Target, a 2'-5' RNA ligase family protein from unclassified Ruegeria: MTDDTALYSVWLAPNEPVLSELQVLVQEFARVRLAPSFLPHLTLLGDLPVSQAKLAQILSQHAPRIPAQELTVTGVTVGDSFFKSIYLQLSCPPQLSAAQSALAQALPATANPGRFDPHVSVVYGAVECSTQQGIHATLQRFIGSTLRFERMQLVRSSQNTPVIDWQVLKEFALPNEPESVY

Starting minibinder: GKKLRLFVLEFEDENGDKIPFFTFVEVDEDIDDNIVTDEMLDKALEEVKAEMRFIGLDAGPDLKISDFRVLGVR

All structures and effects on binding described here were computed, and none was tested by experiment.

## Round 1

Glu51Gln with Gly72Arg was predicted to be beneficial, and this design became the incumbent. In the binder's first helix, Gln51 kept the glutamate's contact with target Ala137 and hydrogen bond to Thr138. On the third strand, Arg72 only grazed target Val24, while binder Arg74 gained contact with target Pro17. These small differences did not clearly explain the gain.

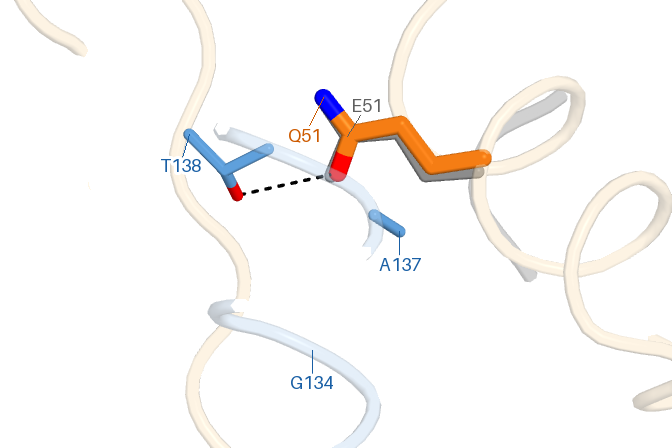
Glu51Gln beside target Gly134, Ala137 and Thr138, with the old side chain gray, the new one orange and target residues blue. The close-ups each come from a single predicted structure, whose polar contacts are dashed; the text goes by what most predictions agree on, which may be fewer bonds.

## Round 2

Leu6Trp with Leu71Arg was predicted to be strongly deleterious. The leucines, on the binder's first and third strands, had both rested against target Val24 and Glu28, with Leu6 also reaching Leu25. The variant could not be placed reliably, perhaps because extra bulk or charge suited this partly nonpolar patch poorly.

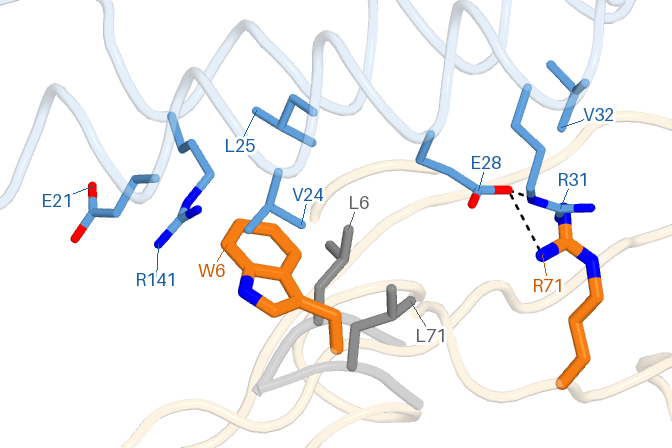
Leu6Trp and Leu71Arg near target Val24, Leu25 and Glu28.

## Round 3

Phe24Trp with Gln51Arg was far inferior by the score. Phe24, on the binder's second strand, had lain against target Glu21, Val24, Leu25 and Arg141, and Gln51 had hydrogen-bonded to target Thr138. Both replacements were larger and may have crowded the interface, but no dependable complex emerged to show this.

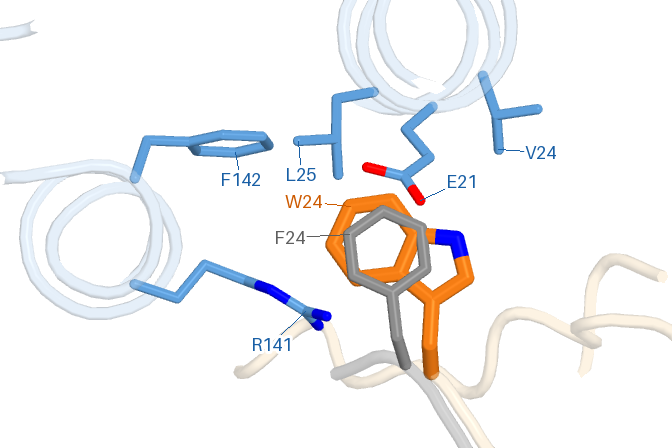
Phe24Trp near target Glu21, Val24, Leu25 and Arg141.

## Round 4

Phe54Leu with Arg69Asp was predicted to weaken binding. Leu54, in the binder's first helix, still touched target Gln140. On the third strand, however, Asp69 lost the arginine's salt bridge to target Glu28 and its contact with Arg31. Placing an acid near Glu28 was a plausible cost, though neither change was tested alone.

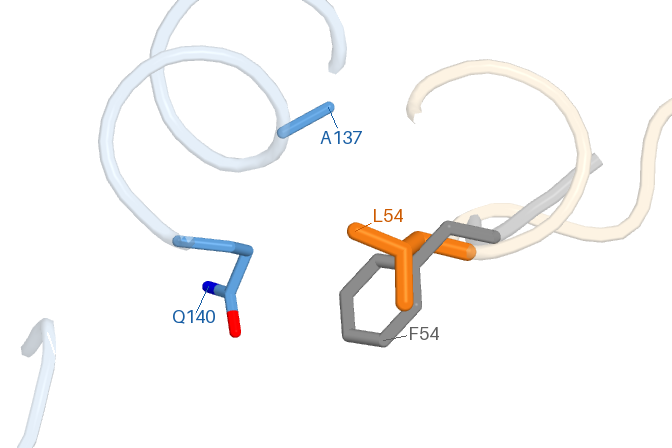
Phe54Leu beside target Ala137 and Gln140.

## Round 5

The variant with Leu4Phe and Arg74Lys was predicted to bind much more weakly. Leu4, on the binder's first strand, had touched target Glu21, while Arg74, at the end of the third, had formed a salt bridge to that glutamate and touched Pro17. Although lysine preserved the charge, the variant's placement was uncertain, leaving the cause unresolved.

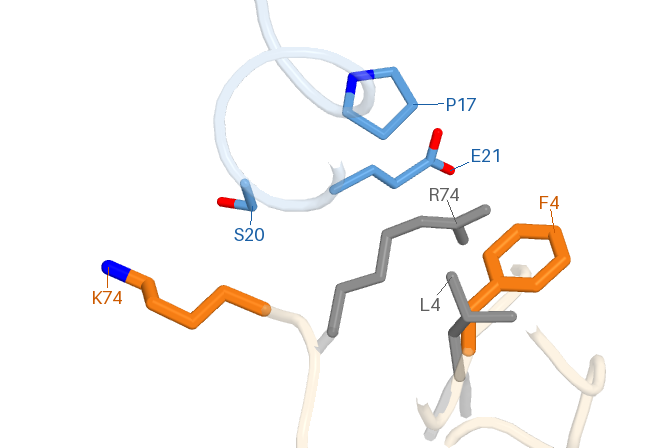
Arg74Lys and Leu4Phe near target Pro17, Ser20 and Glu21.

## Round 6

Phe22Met with Arg69Ala was predicted to weaken binding sharply. From the binder's second strand, Phe22 had nestled among target Glu28, Phe29, Val32 and Thr138, its backbone hydrogen-bonded to Thr138. No reliable binding mode remained. Flexible methionine may have filled that site less well than a flat ring, and alanine could not reproduce Arg69's salt bridge to target Glu28.

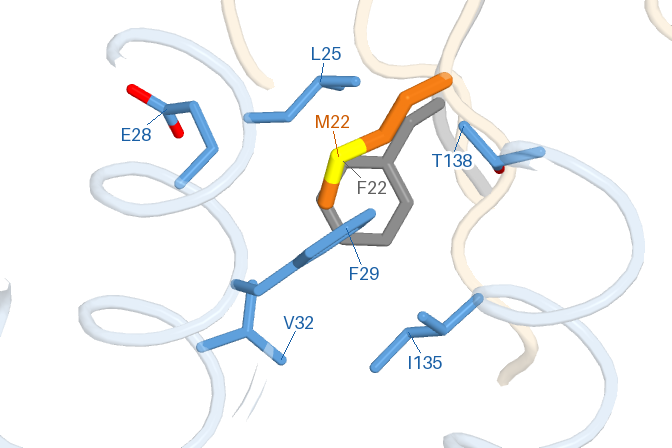
Phe22Met among target Glu28, Phe29, Val32 and Thr138.

## Round 7

Leu4Lys with Ile55Leu was predicted to bind much more tightly, and this design replaced the incumbent. Lys4 kept the leucine's contact with target Glu21 and added a salt bridge to it, despite the nearby positive charge of target Arg141. In the first helix, Leu55 touched target Ala137 as well as Gln133.

Elsewhere, binder Lys18 gained a backbone hydrogen bond to target Ser130, and binder Pro20 and Gln51 gained contacts with target Thr131 and Thr138, respectively. Binder Leu6, Val8 and Phe24 lost some contacts. Better charge pairing and a closer helix fit may both have contributed.

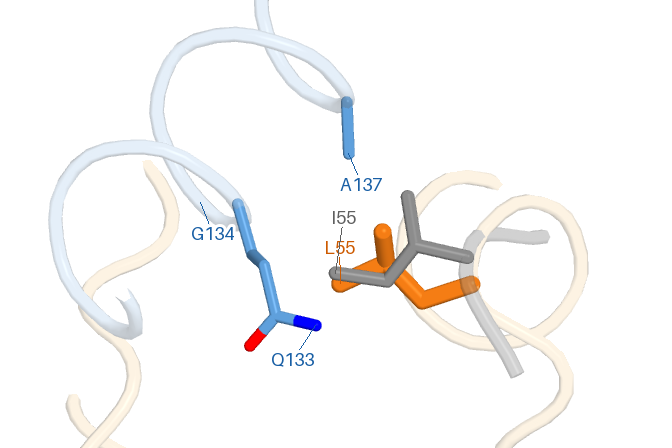
Ile55Leu beside target Gln133, Gly134 and Ala137.

## Round 8

Phe22Tyr with Gln51Arg was predicted to be highly deleterious. Tyr22 retained the backbone hydrogen bond to target Thr138 but traded contact with Val32 for Ile135. Arg51 still touched target Ala137 and Thr138, yet lacked the glutamine's hydrogen bond. That loss, or a hydroxyl entering a largely nonpolar site, could have been responsible.

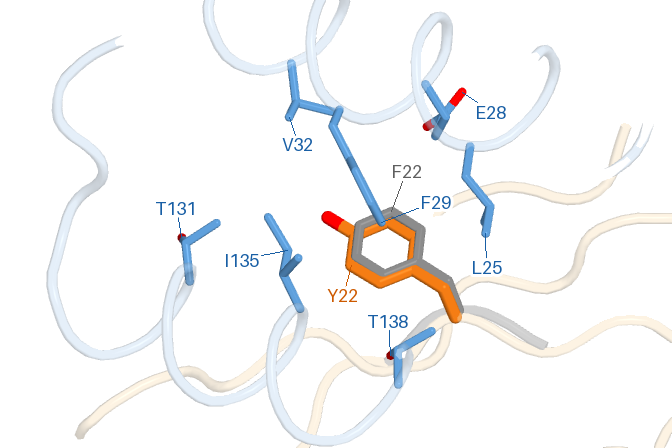
Phe22Tyr among target Phe29, Val32, Ile135 and Thr138.

## Round 9

By the score, Pro20Asn with Phe54Leu was far inferior. Pro20, on the binder's second strand, had rested on target Thr131, whereas asparagine only brushed Val32 and Gly134. Leu54 kept none of the phenylalanine's contacts with target His136, Ala137 and Gln140. Both changes appeared to loosen the fit against this target helix.

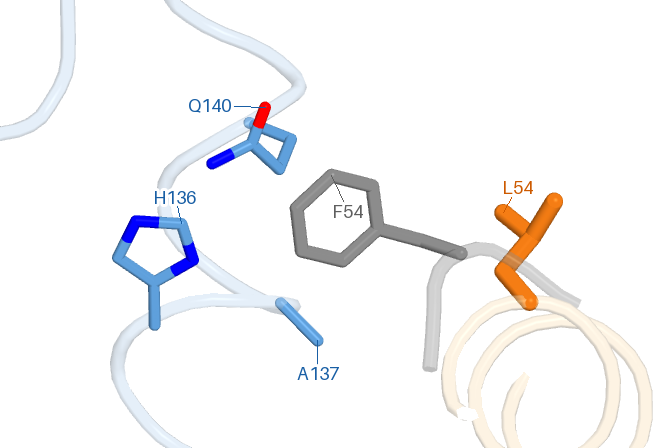
Phe54Leu near target His136, Ala137 and Gln140.

## Round 10

Ile31Glu with Leu55Ile was predicted to weaken binding greatly. Binder position 31, in a loop, had no lasting target contact before or after, and Ile55 touched target Gln133 and Ala137 as leucine had. Nearby, binder Gln51 and Phe54 lost contact with target Thr138 and His136, respectively, although binder Arg69 regained its salt bridge to target Glu28. The contacts did not readily explain so large a drop.

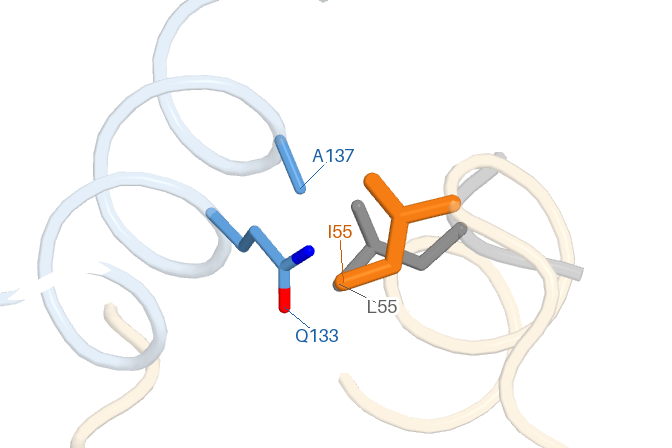
Leu55Ile beside target Gln133 and Ala137.

## Round 11

Much weaker binding was predicted for Leu6Trp with Arg74Met. Trp6 kept target Val24 and exchanged Glu28 for Glu21 and Leu25, while binder Phe24 lost contact with target Glu21, Val24 and Leu25, suggesting that the larger ring displaced it. In the incumbent, Arg74 had formed a salt bridge to target Glu28 and a hydrogen bond to Gln27. Methionine still touched Glu28 but made neither bond.

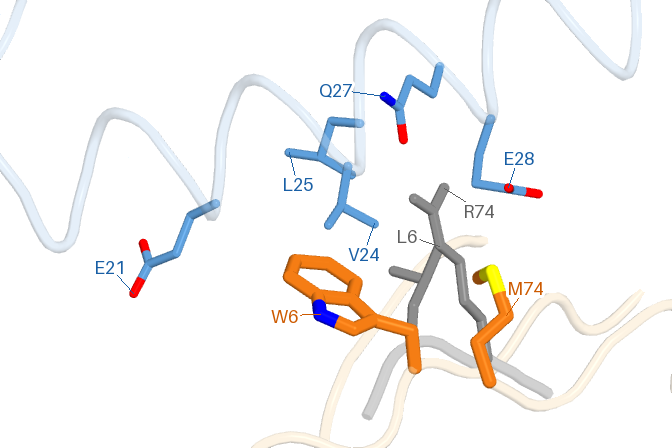
Leu6Trp and Arg74Met near target Glu21, Val24, Leu25, Gln27 and Glu28.

## Round 12

Lys4Ser with Arg72Trp was predicted to be severely deleterious. Lys4 had paired with target Glu21, and Arg72 had formed a salt bridge to target Glu28 while lying against Arg31. Neither replacement held a lasting target contact, and binder Arg74 lost some of its own. Removing positive charges opposite these glutamates probably contributed.

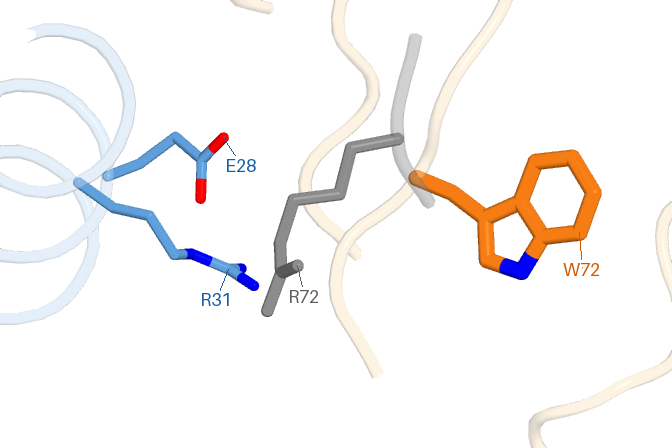
Arg72Trp near target Glu28 and Arg31.

## Round 13

The design with Phe22Val and Arg72Gln was predicted to bind far more weakly. Its position on the target was uncertain. Valine was probably too short to span target Phe29, Val32 and Thr138 as the ring had, and neutral glutamine could not replace the arginine's salt bridge to target Glu28.

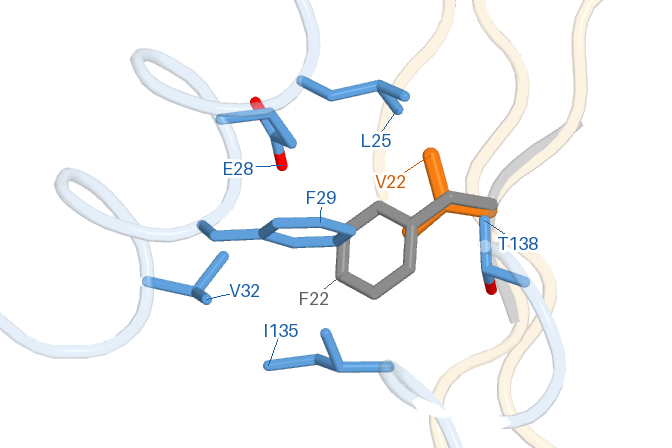
Phe22Val among target Glu28, Phe29, Val32 and Thr138.

## Round 14

Ile19Asn with Arg74Gln was markedly inferior by the score. Ile19, on the binder's second strand, had only skimmed target Ser130, Gln133 and Gly134, whereas Arg74 had engaged target Val24, Gln27 and Glu28. Losing the arginine's charge may have mattered, but without a trustworthy complex an effect of Asn19 could not be excluded.

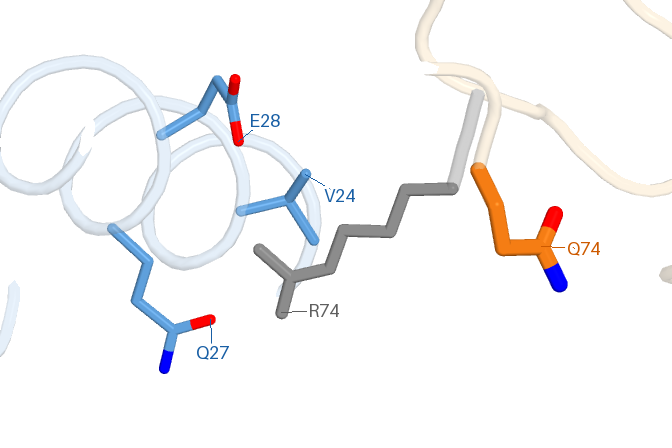
Arg74Gln near target Val24, Gln27 and Glu28.

## Round 15

Leu55Val with Arg72Tyr was predicted to weaken binding substantially, and no reliable arrangement was found. Valine had less reach toward target Gln133 and Ala137 and, like isoleucine, branches close to the backbone, which tends to suit helices less well. Tyrosine lacked the charge that had paired Arg72 with target Glu28. Either difference could have contributed.

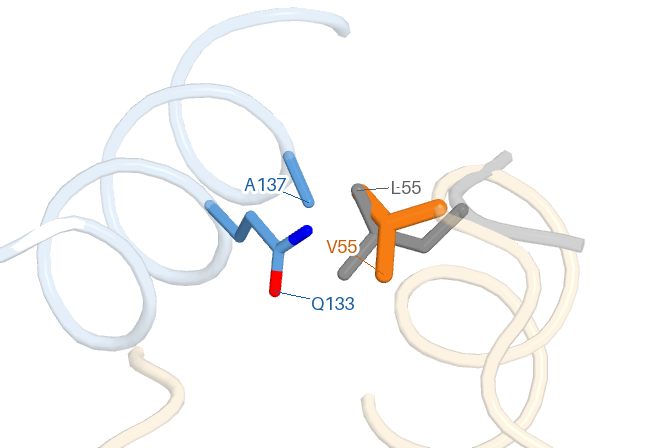
Leu55Val beside target Gln133 and Ala137.

## Round 16

Lys18Gln with Phe54His was predicted to be strongly deleterious. On the second strand, Gln18 lost the backbone hydrogen bond to target Ser130, and His54 lost the ring contacts with target His136, Ala137 and Gln140. The binder shifted, also breaking the hydrogen bond from its Gln51 to target Thr138. Smaller, more polar histidine may have anchored the helix less well.

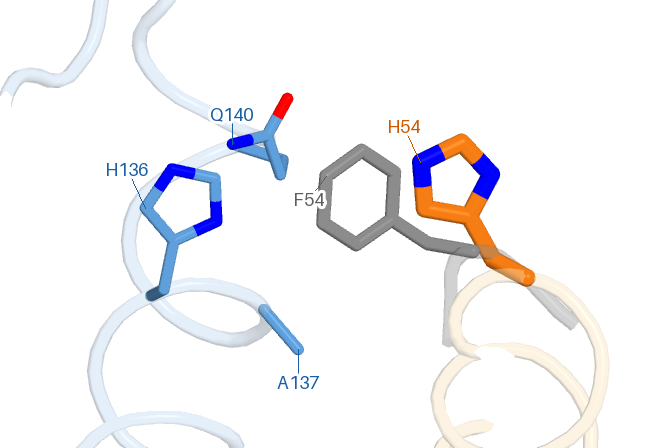
Phe54His near target His136, Ala137 and Gln140.

## What the predictions favored

The best design overall came from round 7 and carried Leu4Lys, Glu51Gln, Ile55Leu and Gly72Arg. It was far superior to the start by the score, and its interface was modeled with confidence.

Final sequence: GKKKRLFVLEFEDENGDKIPFFTFVEVDEDIDDNIVTDEMLDKALEEVKAQMRFLGLDAGPDLKISDFRVLRVR

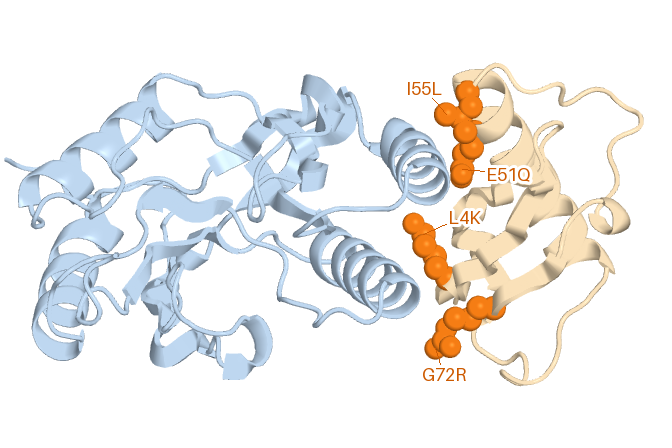
The whole final complex, with the target pale blue, the binder pale orange and side chains that differ from the start as orange spheres.

Because changes came in pairs, preferences at single positions remained inferences. The predictions favored a nonpolar center, with binder Phe22 against target Phe29, Val32 and Thr138, and binder Leu6 and Phe24 against target Val24. Beside it they favored positive side chains, with binder Lys4 facing target Glu21 and binder Arg72 and Arg74 facing target Glu28.

Along the target helix from Ser130 to Gln140, the favored binder residues were Gln51 for its hydrogen bond to Thr138, and Phe54 and Leu55 for close contact around Ala137. Binder Pro20 and the backbone of Lys18 held that helix's near end. The predictions disfavored designs with tryptophan at binder positions 6 or 24, replacements for Phe22 or Phe54, arginine at 51, or loss of the positive charges facing the target's glutamates.